# A helical minibinder against a Mucilaginibacter VOC domain protein

The starting design has three helices and lays the second across the target's strands, with the other two touching on either side. The target is a VOC domain-containing protein from Mucilaginibacter. All structures and binding effects here are computed, and none is measured.

Target: MPAKIITGQGVKILATTKMKKTISLHRVSFRGETAKGSPMERFATNVLNAKNILEEPGLKLCQLEDGTLLEFYGTGSFPPENMFKNGNTVISFRVPDLQQSVARLLEEGARLVADIKFPCSGFAFCHVQLKDDHIIGLFEEL

Starting binder: MTEEELIKELVEELKEVKEILEEEGISKSFFGVMVYIFVRKFNEENGYDLTIKELKAKYREELF

Co-folded model of the target and the binder:
Amino acid sequence: MPAKIITGQGVKILATTKMKKTISLHRVSFRGETAKGSPMERFATNVLNAKNILEEPGLKLCQLEDGTLLEFYGTGSFPPENMFKNGNTVISFRVPDLQQSVARLLEEGARLVADIKFPCSGFAFCHVQLKDDHIIGLFEEL
Amino acid sequence: MTEEELIKELVEELKEVKEILEEEGISKSFFGVMVYIFVRKFNEENGYDLTIKELKAKYREELF
């Protein structure tokens, strides 16, 4: 690449070449029930050709070409508290400021289905029930 | 630092995350999502292409 990165940081070059491939902006979570994998899991693998990222007891991760992460919580799993209370599919959105986003949702009549969790410095997540009973996820990743 | 030394640091960080998930009663299954996030950041920051499959093969007993 003869882009002449002489000045080093070439911020514009980095912005145009890397952002689309290195960040998963969405996570979609599914509650699975079968030992052979759910129909949704087979659809992702066999029709969408999702790439297998991780397979462990209780969790399988696949990734679409656009970076979307698919999370399959199987039988005997321990998913985040109450996330599947109202359905088997939950979309999680990355937000720049989780506390602010939650505060705005609460003003709109939403409620947390469990406390905000902090698995480590620089990552926080929660699940929120909207007024129409949809449950969505929100997470902050620094 | 070598890639292997950096990977060992990554593994130690993930072990701490795993402990927090257990101690705080956060989803045990969510550890896999944290592994994905940490490996992705590791690769972006250091210019490597480590896969979770490779990480699991080498550090199964410590992490999985």

Each design changes the reference, the best binder so far.

## Helix 2 and its flanks

Problem. Say we introduce E24Q and E44N. Binder Glu24 (helix 1) has no steady partner, and Glu44 (helix 2) grazes target Thr22. Is a gain or a loss in binding predicted?

Solution. A large loss. The binder docks differently, with Gln24 at target Lys51 and Ile53, and Asn44 at target Phe78. The old contacts do not explain why.

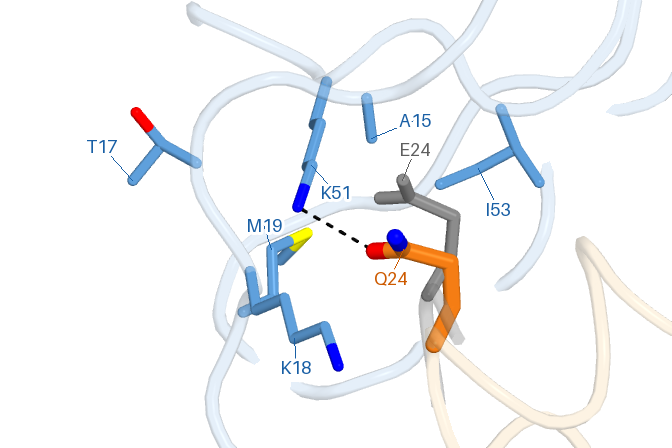
E24Q near target Lys51 and Ile53, with the old side chain gray, the new one orange and target residues blue. Only one of the repeated predictions is pictured each time, with dashes for its possible hydrogen bonds; the discussion ignores those that don't recur across predictions.

Problem. Binder Ile26 touches target Lys117 and Phe125; Phe30, target Arg27, Pro80, Phe123 and Phe125; Tyr36, target Ile53, Gln63 and Leu69. Does predicted binding get better or worse with I26A, F30Y, Y36F and E44K?

Solution. Far worse, and no reliable pose emerges. Lost packing at 26 or the missing hydroxyl at 36 could contribute.

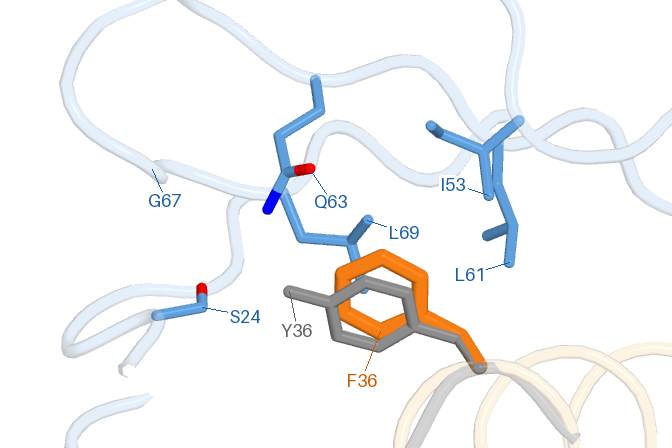
Y36F with target Ile53, Gln63 and Leu69.

Problem. Binder Ile20 rests on target Pro119, loop residue Ser27 hydrogen-bonds to target Phe78's backbone, and Ile37 meets target Phe123 and Glu141. Would I20T, S27G, I37V and E44N be a predicted gain or loss?

Solution. A gain, and this becomes the reference. Thr20 and Val37 keep their partners, while Gly27 gives up the hydrogen bond. Asn44 reaches target Lys20 and bonds to Lys21's backbone, and binder Arg40 gains target Lys21 and Ile23. Closer seating on this loop may help, though no change is isolated.

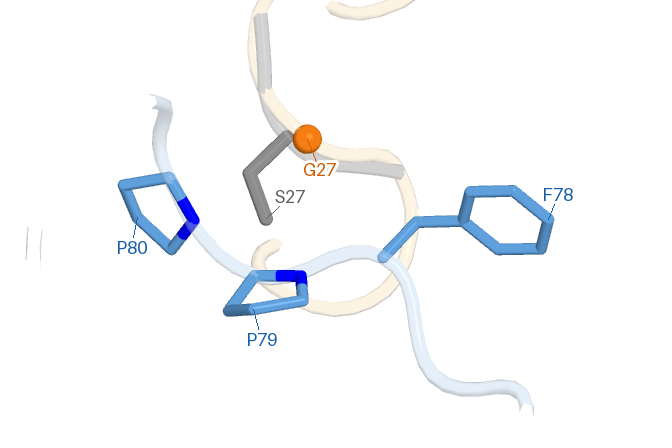
S27G beside target Phe78, Pro79 and Pro80.

## The strand face

Problem. Binder Gly32 grazes target Leu54, Leu59 and Leu61, Val33 meets target Glu71, Tyr36 hydrogen-bonds to target Gln63, and Phe38 covers target Cys120. Do G32Y, V33Y, Y36E and F38Y leave modelled binding better or worse?

Solution. Much worse. The pose changes, putting Tyr32 on target Pro119 and Glu36 by target Lys117. The original seat probably lacks room for rings at 32 and 33.

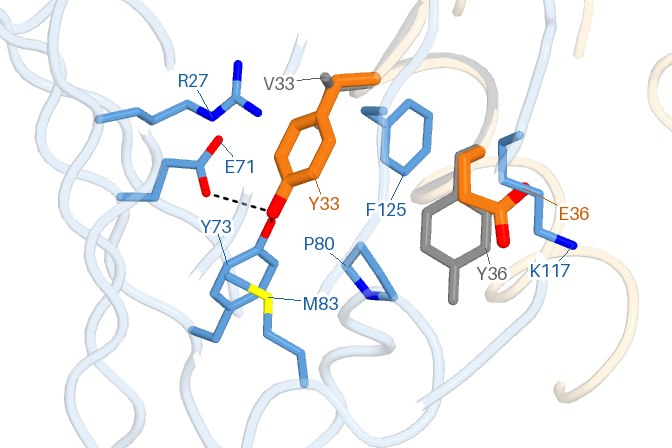
V33Y and Y36E with target Arg27, Glu71, Lys117 and Phe125.

Problem. Binder Tyr36 lies on target Ile53, Gln63 and Leu69, while loop residue Asp49 has no steady partner. With Y36R and D49R, does predicted binding go down?

Solution. Yes, sharply. Arg36 keeps only target Leu69, Arg49 finds nothing, and binder Arg40 and Asn44 lose packing. A flexible, charged chain seems a poor substitute for the ring.

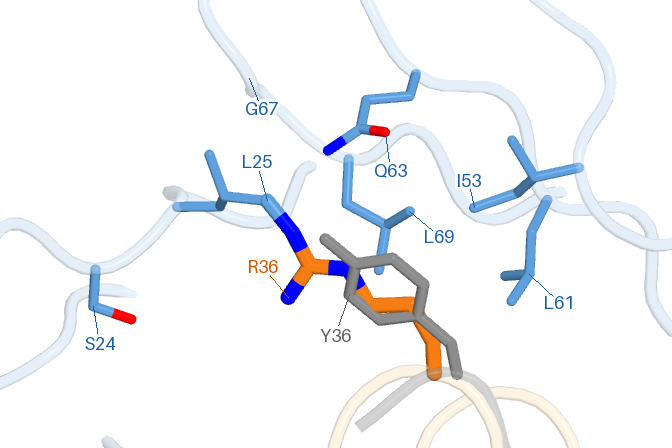
Y36R with target Ile53, Gln63 and Leu69.

Problem. Binder Thr20 touches target Pro119; Val33, target Glu71; Val37, target Phe123 and Glu141; and terminal Phe64, target Leu54 and Glu56. Do T20M, V33H, V37L and F64N compromise predicted binding?

Solution. Yes, severely. His33 bonds to target Glu71, but the pose shifts: Met20 moves to target Leu54, Leu37 to target Tyr73 and Pro80, and Asn64 loses contact. Extra bulk on helix 2 may displace it.

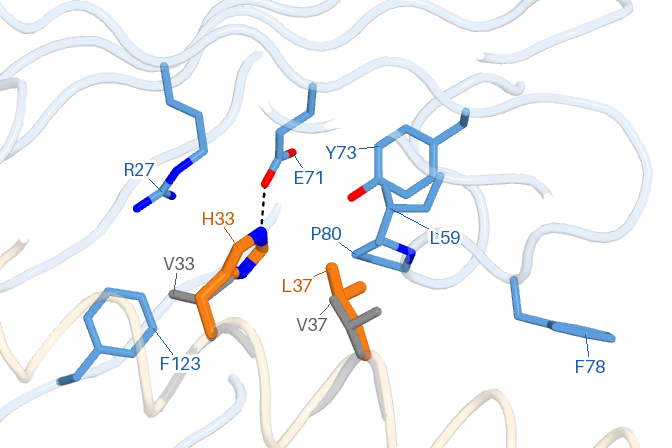
V33H and V37L with target Arg27, Glu71, Tyr73 and Pro80.

Problem. Binder Val17 grazes target Pro119 and Cys120, Val33 meets target Glu71, Arg40 pairs with target Glu141, and Asn44 bonds to target Lys21. Say we make V17Y, V33Q, R40L and N44V: predicted gain or loss?

Solution. A heavy loss, with no trustworthy pose. Leucine and valine side chains cannot form those polar links, which is one plausible cause.

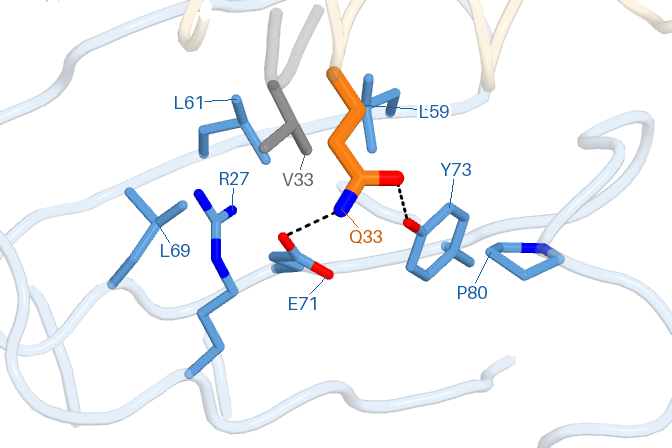
V33Q with target Leu61, Glu71 and Tyr73.

Problem. Binder Tyr36 bonds to target Gln63, and Arg40 packs against target Lys21 and Ile23 besides pairing with Glu141. Is binding expected to get better or worse with Y36F and R40K?

Solution. Worse. Phe36 loses the hydrogen bond and target Ile53. Lys40 keeps the salt bridge but not the packing, and binder Asn44 lets go too. Ring and charge alone appear insufficient.

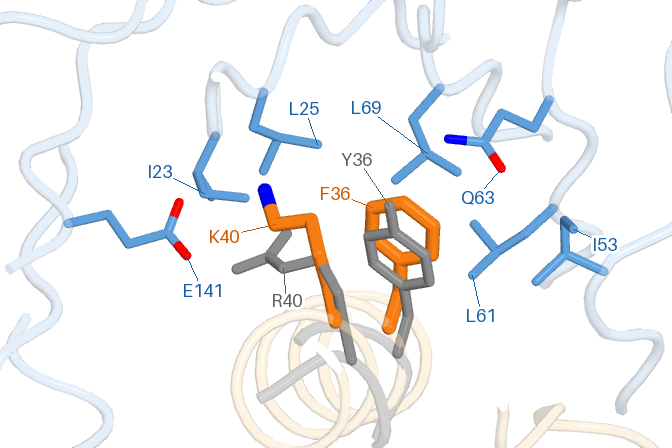
Y36F and R40K with target Ile23, Gln63, Leu69 and Glu141.

## Helix 1 and the faces of helix 2

Problem. In helix 1, binder Glu22 has no steady partner and Glu24 just brushes target Lys117. Would E22K and E24Q be a predicted gain or loss?

Solution. A gain, and both carry forward into the new reference. Gln24 packs against target Phe118 and bonds to its backbone, while its own backbone bonds to target Lys117. Lys22 stays free. An amide can donate to a backbone carbonyl, as glutamate cannot, which may explain this. E24Q fared badly with E44N on the starting design, so context evidently matters.

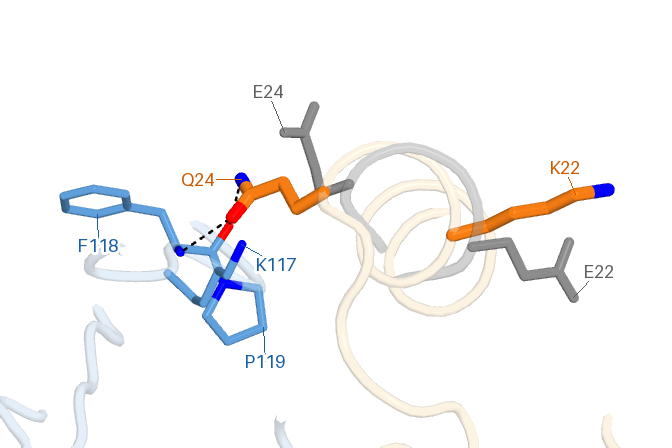
E24Q and E22K with target Lys117, Phe118 and Pro119.

Problem. Binder Lys28 lies on target Phe78; Phe30 on target Pro80, Phe123 and Phe125; Val33 on target Glu71; and Tyr48 barely reaches target Lys18. Do K28S, F30L, V33I and Y48L leave modelled binding better or worse?

Solution. Worse. Ser28 keeps only its backbone bond, Ile33 adds target Leu61, and Leu48 changes little. Leu30 trades target Pro80 and Phe123 for Pro119, perhaps underfilling the aromatic patch.

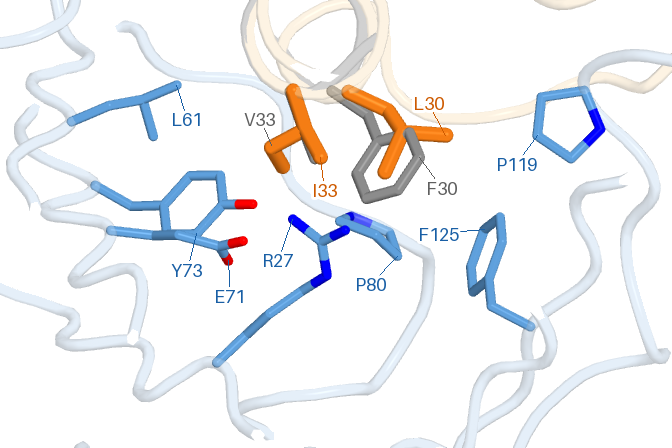
F30L and V33I with target Leu61, Glu71, Pro80 and Phe125.

Problem. Binder Val37 and Arg40 both meet target Glu141, Lys41 is free, and Arg60 (helix 3) grazes target Glu56. With V37L, R40F, K41L and R60F, does predicted binding go down?

Solution. Yes, steeply. Leu37 and Leu41 reach target Ile23, but neither phenylalanine finds a steady partner. Losing the salt bridge likely contributes.

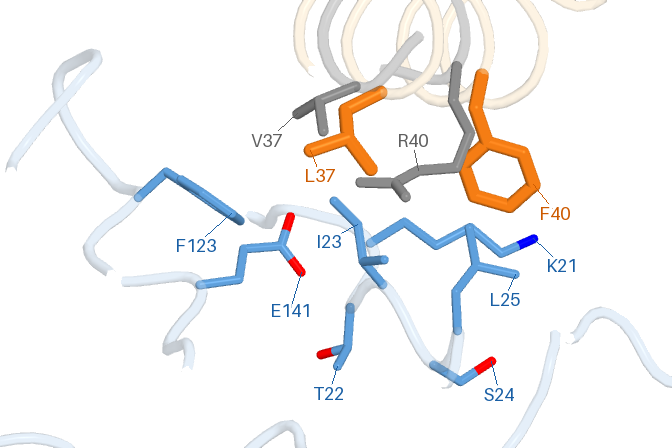
R40F and V37L with target Ile23, Phe123 and Glu141.

Problem. Binder Tyr36 holds target Ile53, Gln63 and Leu69, and Arg40 pairs with target Glu141. Do Y36E and R40M compromise predicted binding?

Solution. Yes. Glu36 sits against target Leu61 and Leu69, and Met40 touches only target Thr22. Fresh contacts from binder Lys53 and Phe64 apparently cannot offset a charge among leucines and a lost salt bridge.

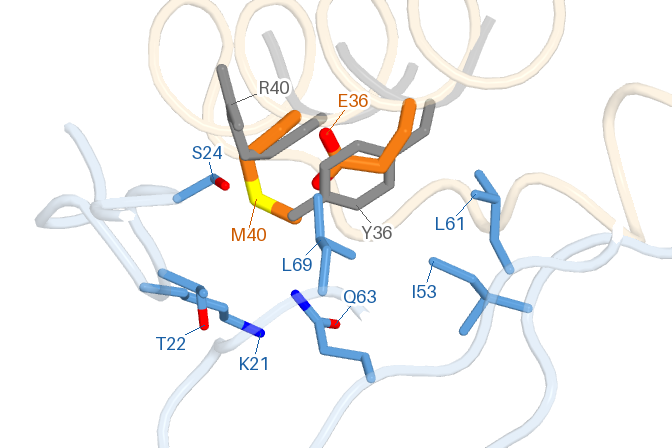
Y36E and R40M with target Thr22, Leu61 and Leu69.

Problem. Binder Phe30 fills the aromatic patch, Asn44 bonds to target Lys21, Asp49 touches target Lys18, and Lys56 pairs with target Glu56. Say we make F30D, N44K, D49N and K56R: predicted gain or loss?

Solution. A large loss, without a dependable pose. Burying aspartate in a nonpolar patch is the likeliest cause, though it is not tested alone.

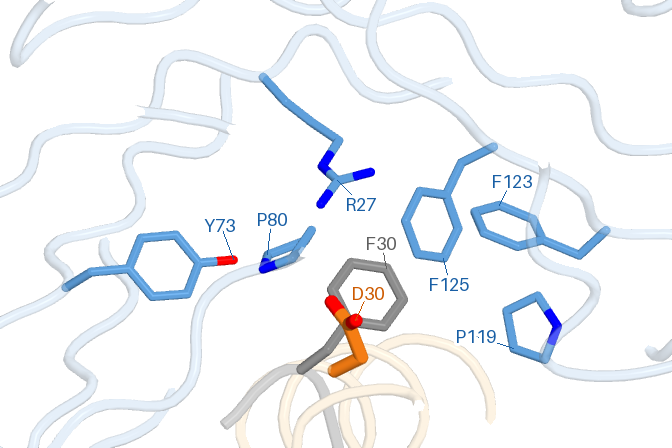
F30D with target Pro80, Phe123 and Phe125.

## The Phe78 loop and the rim

Problem. Binder Ser29 touches target Tyr73 and bonds to Phe78's backbone, while Phe38 covers target Cys120. Is binding expected to get better or worse with S29W and F38W?

Solution. Far worse. Trp38 keeps its partner and Trp29 spreads over target Ser77 to Pro80, but binder residues 28 and 29 lose their backbone pairing with target Phe78. The added bulk probably disturbs that close fit.

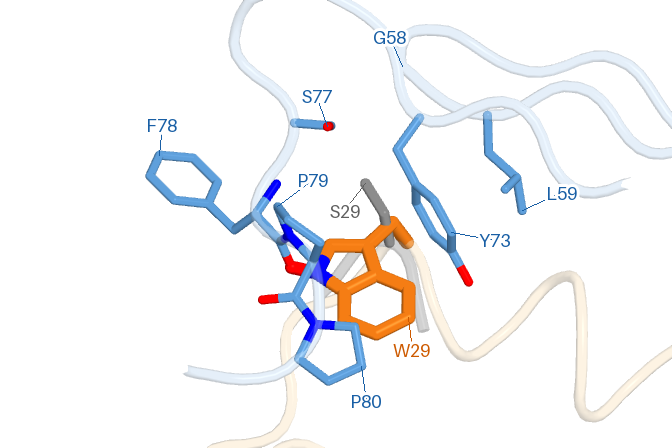
S29W with target Tyr73, Ser77, Phe78 and Pro79.

Problem. Binder Gly27 skims target Phe78 to Pro80, and Lys56 bonds to target Glu55's backbone and pairs with Glu56. Would G27S and K56R be a predicted gain or loss?

Solution. A large loss. Ser27 regains its bond to target Phe78, but binder Lys28 loses its own. Arg56 keeps the salt bridge without the backbone bond. Either change could be responsible.

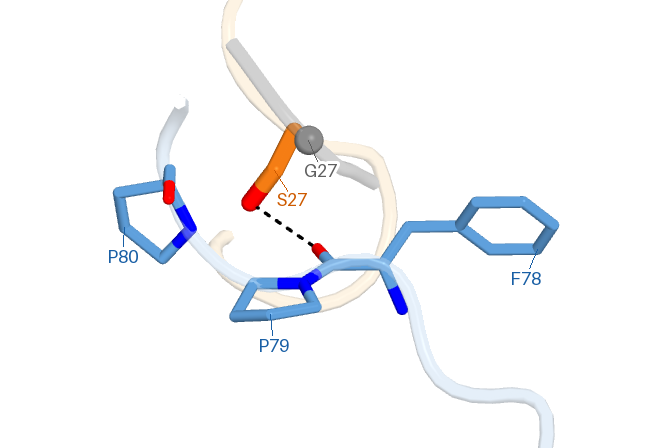
G27S beside target Phe78, Pro79 and Pro80.

Problem. Binder Lys28 packs against target Phe78 and pairs with its backbone, while Arg60 grazes target Glu56. Do K28L and R60K leave modelled binding better or worse?

Solution. Neither; it looks about equal, and the reference stays. Leu28 keeps the backbone bond without the packing, and Lys60 is free. The backbone seems to matter most at 28.

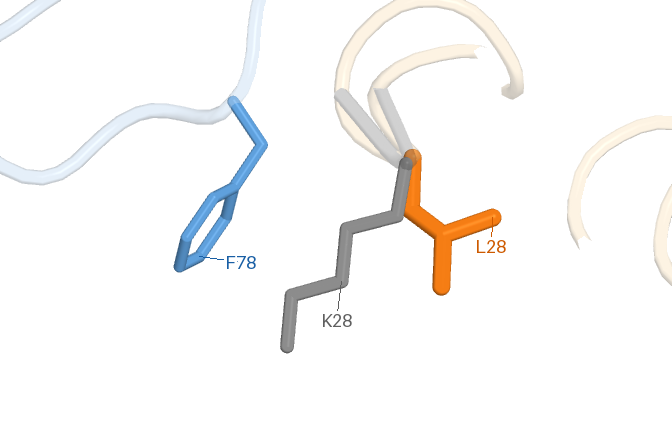
K28L beside target Phe78.

Problem. Binder Arg40 pairs with target Glu141, and Asn44 holds target Lys20 and Lys21. With R40F and N44S, does predicted binding go down?

Solution. Yes, it drops. Phe40 lies along target Lys21 to Ile23, and Ser44 only grazes Lys21. Packing apparently does not replace the polar links.

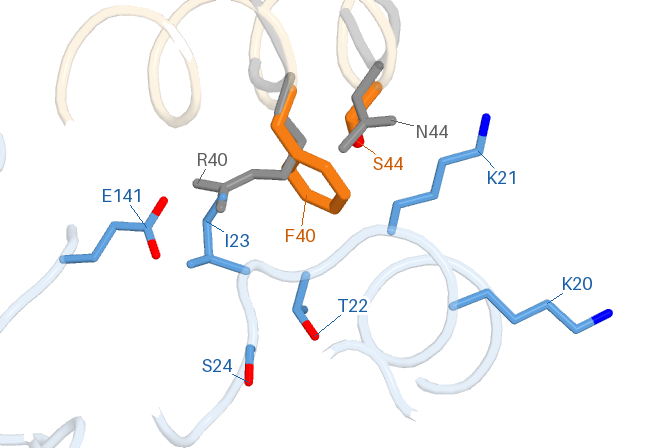
R40F and N44S with target Lys20, Lys21, Ile23 and Glu141.

Problem. Binder Lys28 and Ser29 grip target Phe78, Arg40 pairs with target Glu141, and Tyr48 brushes target Lys18. Do K28Y, S29A, R40Q and Y48V compromise predicted binding?

Solution. Yes, greatly. Ala29 keeps only target Tyr73, and the other new residues have no steady partners. Releasing both ends of helix 2 is the probable reason.

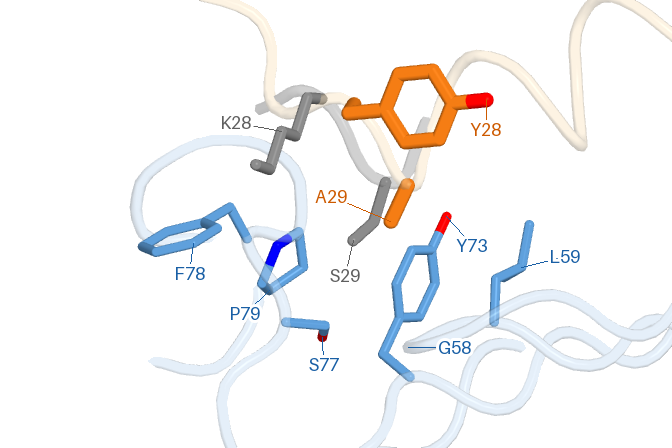
S29A and K28Y with target Tyr73, Ser77 and Phe78.

## What the target asks of a binder

The best design carries I20T, E22K, E24Q, S27G, I37V and E44N. Its modelled interface is confident, and it is predicted to bind far better than the start.

Final binder: MTEEELIKELVEELKEVKETLKEQGIGKSFFGVMVYVFVRKFNNENGYDLTIKELKAKYREELF

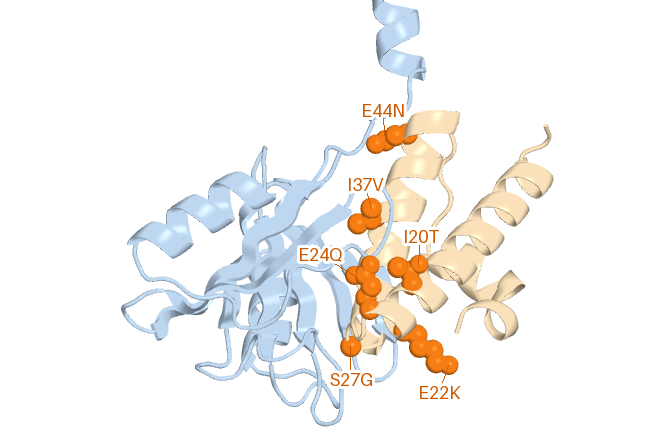
The final complex, with the target pale blue, the binder pale orange and side chains that differ from the start as orange spheres.

The predictions favor a closely seated helix 2. At one end, binder Gly27 and Ser29 accompany backbone pairing with target Phe78, while position 28 accepts lysine or leucine. In the middle, they favor Phe30 on the target's aromatic patch, compact valines at 33 and 37, and Tyr36 for both ring and hydroxyl. At the other end, Arg40 pairs with target Glu141 and Asn44 bonds to target Lys21. On the flanks, Gln24 meets target Phe118 and Lys56 meets target Glu55 and Glu56.

They disfavor bulk at binder positions 29, 32 and 33, charge at 30 or 36, and replacing Arg40. Because these changes come in groups, each preference remains an inference.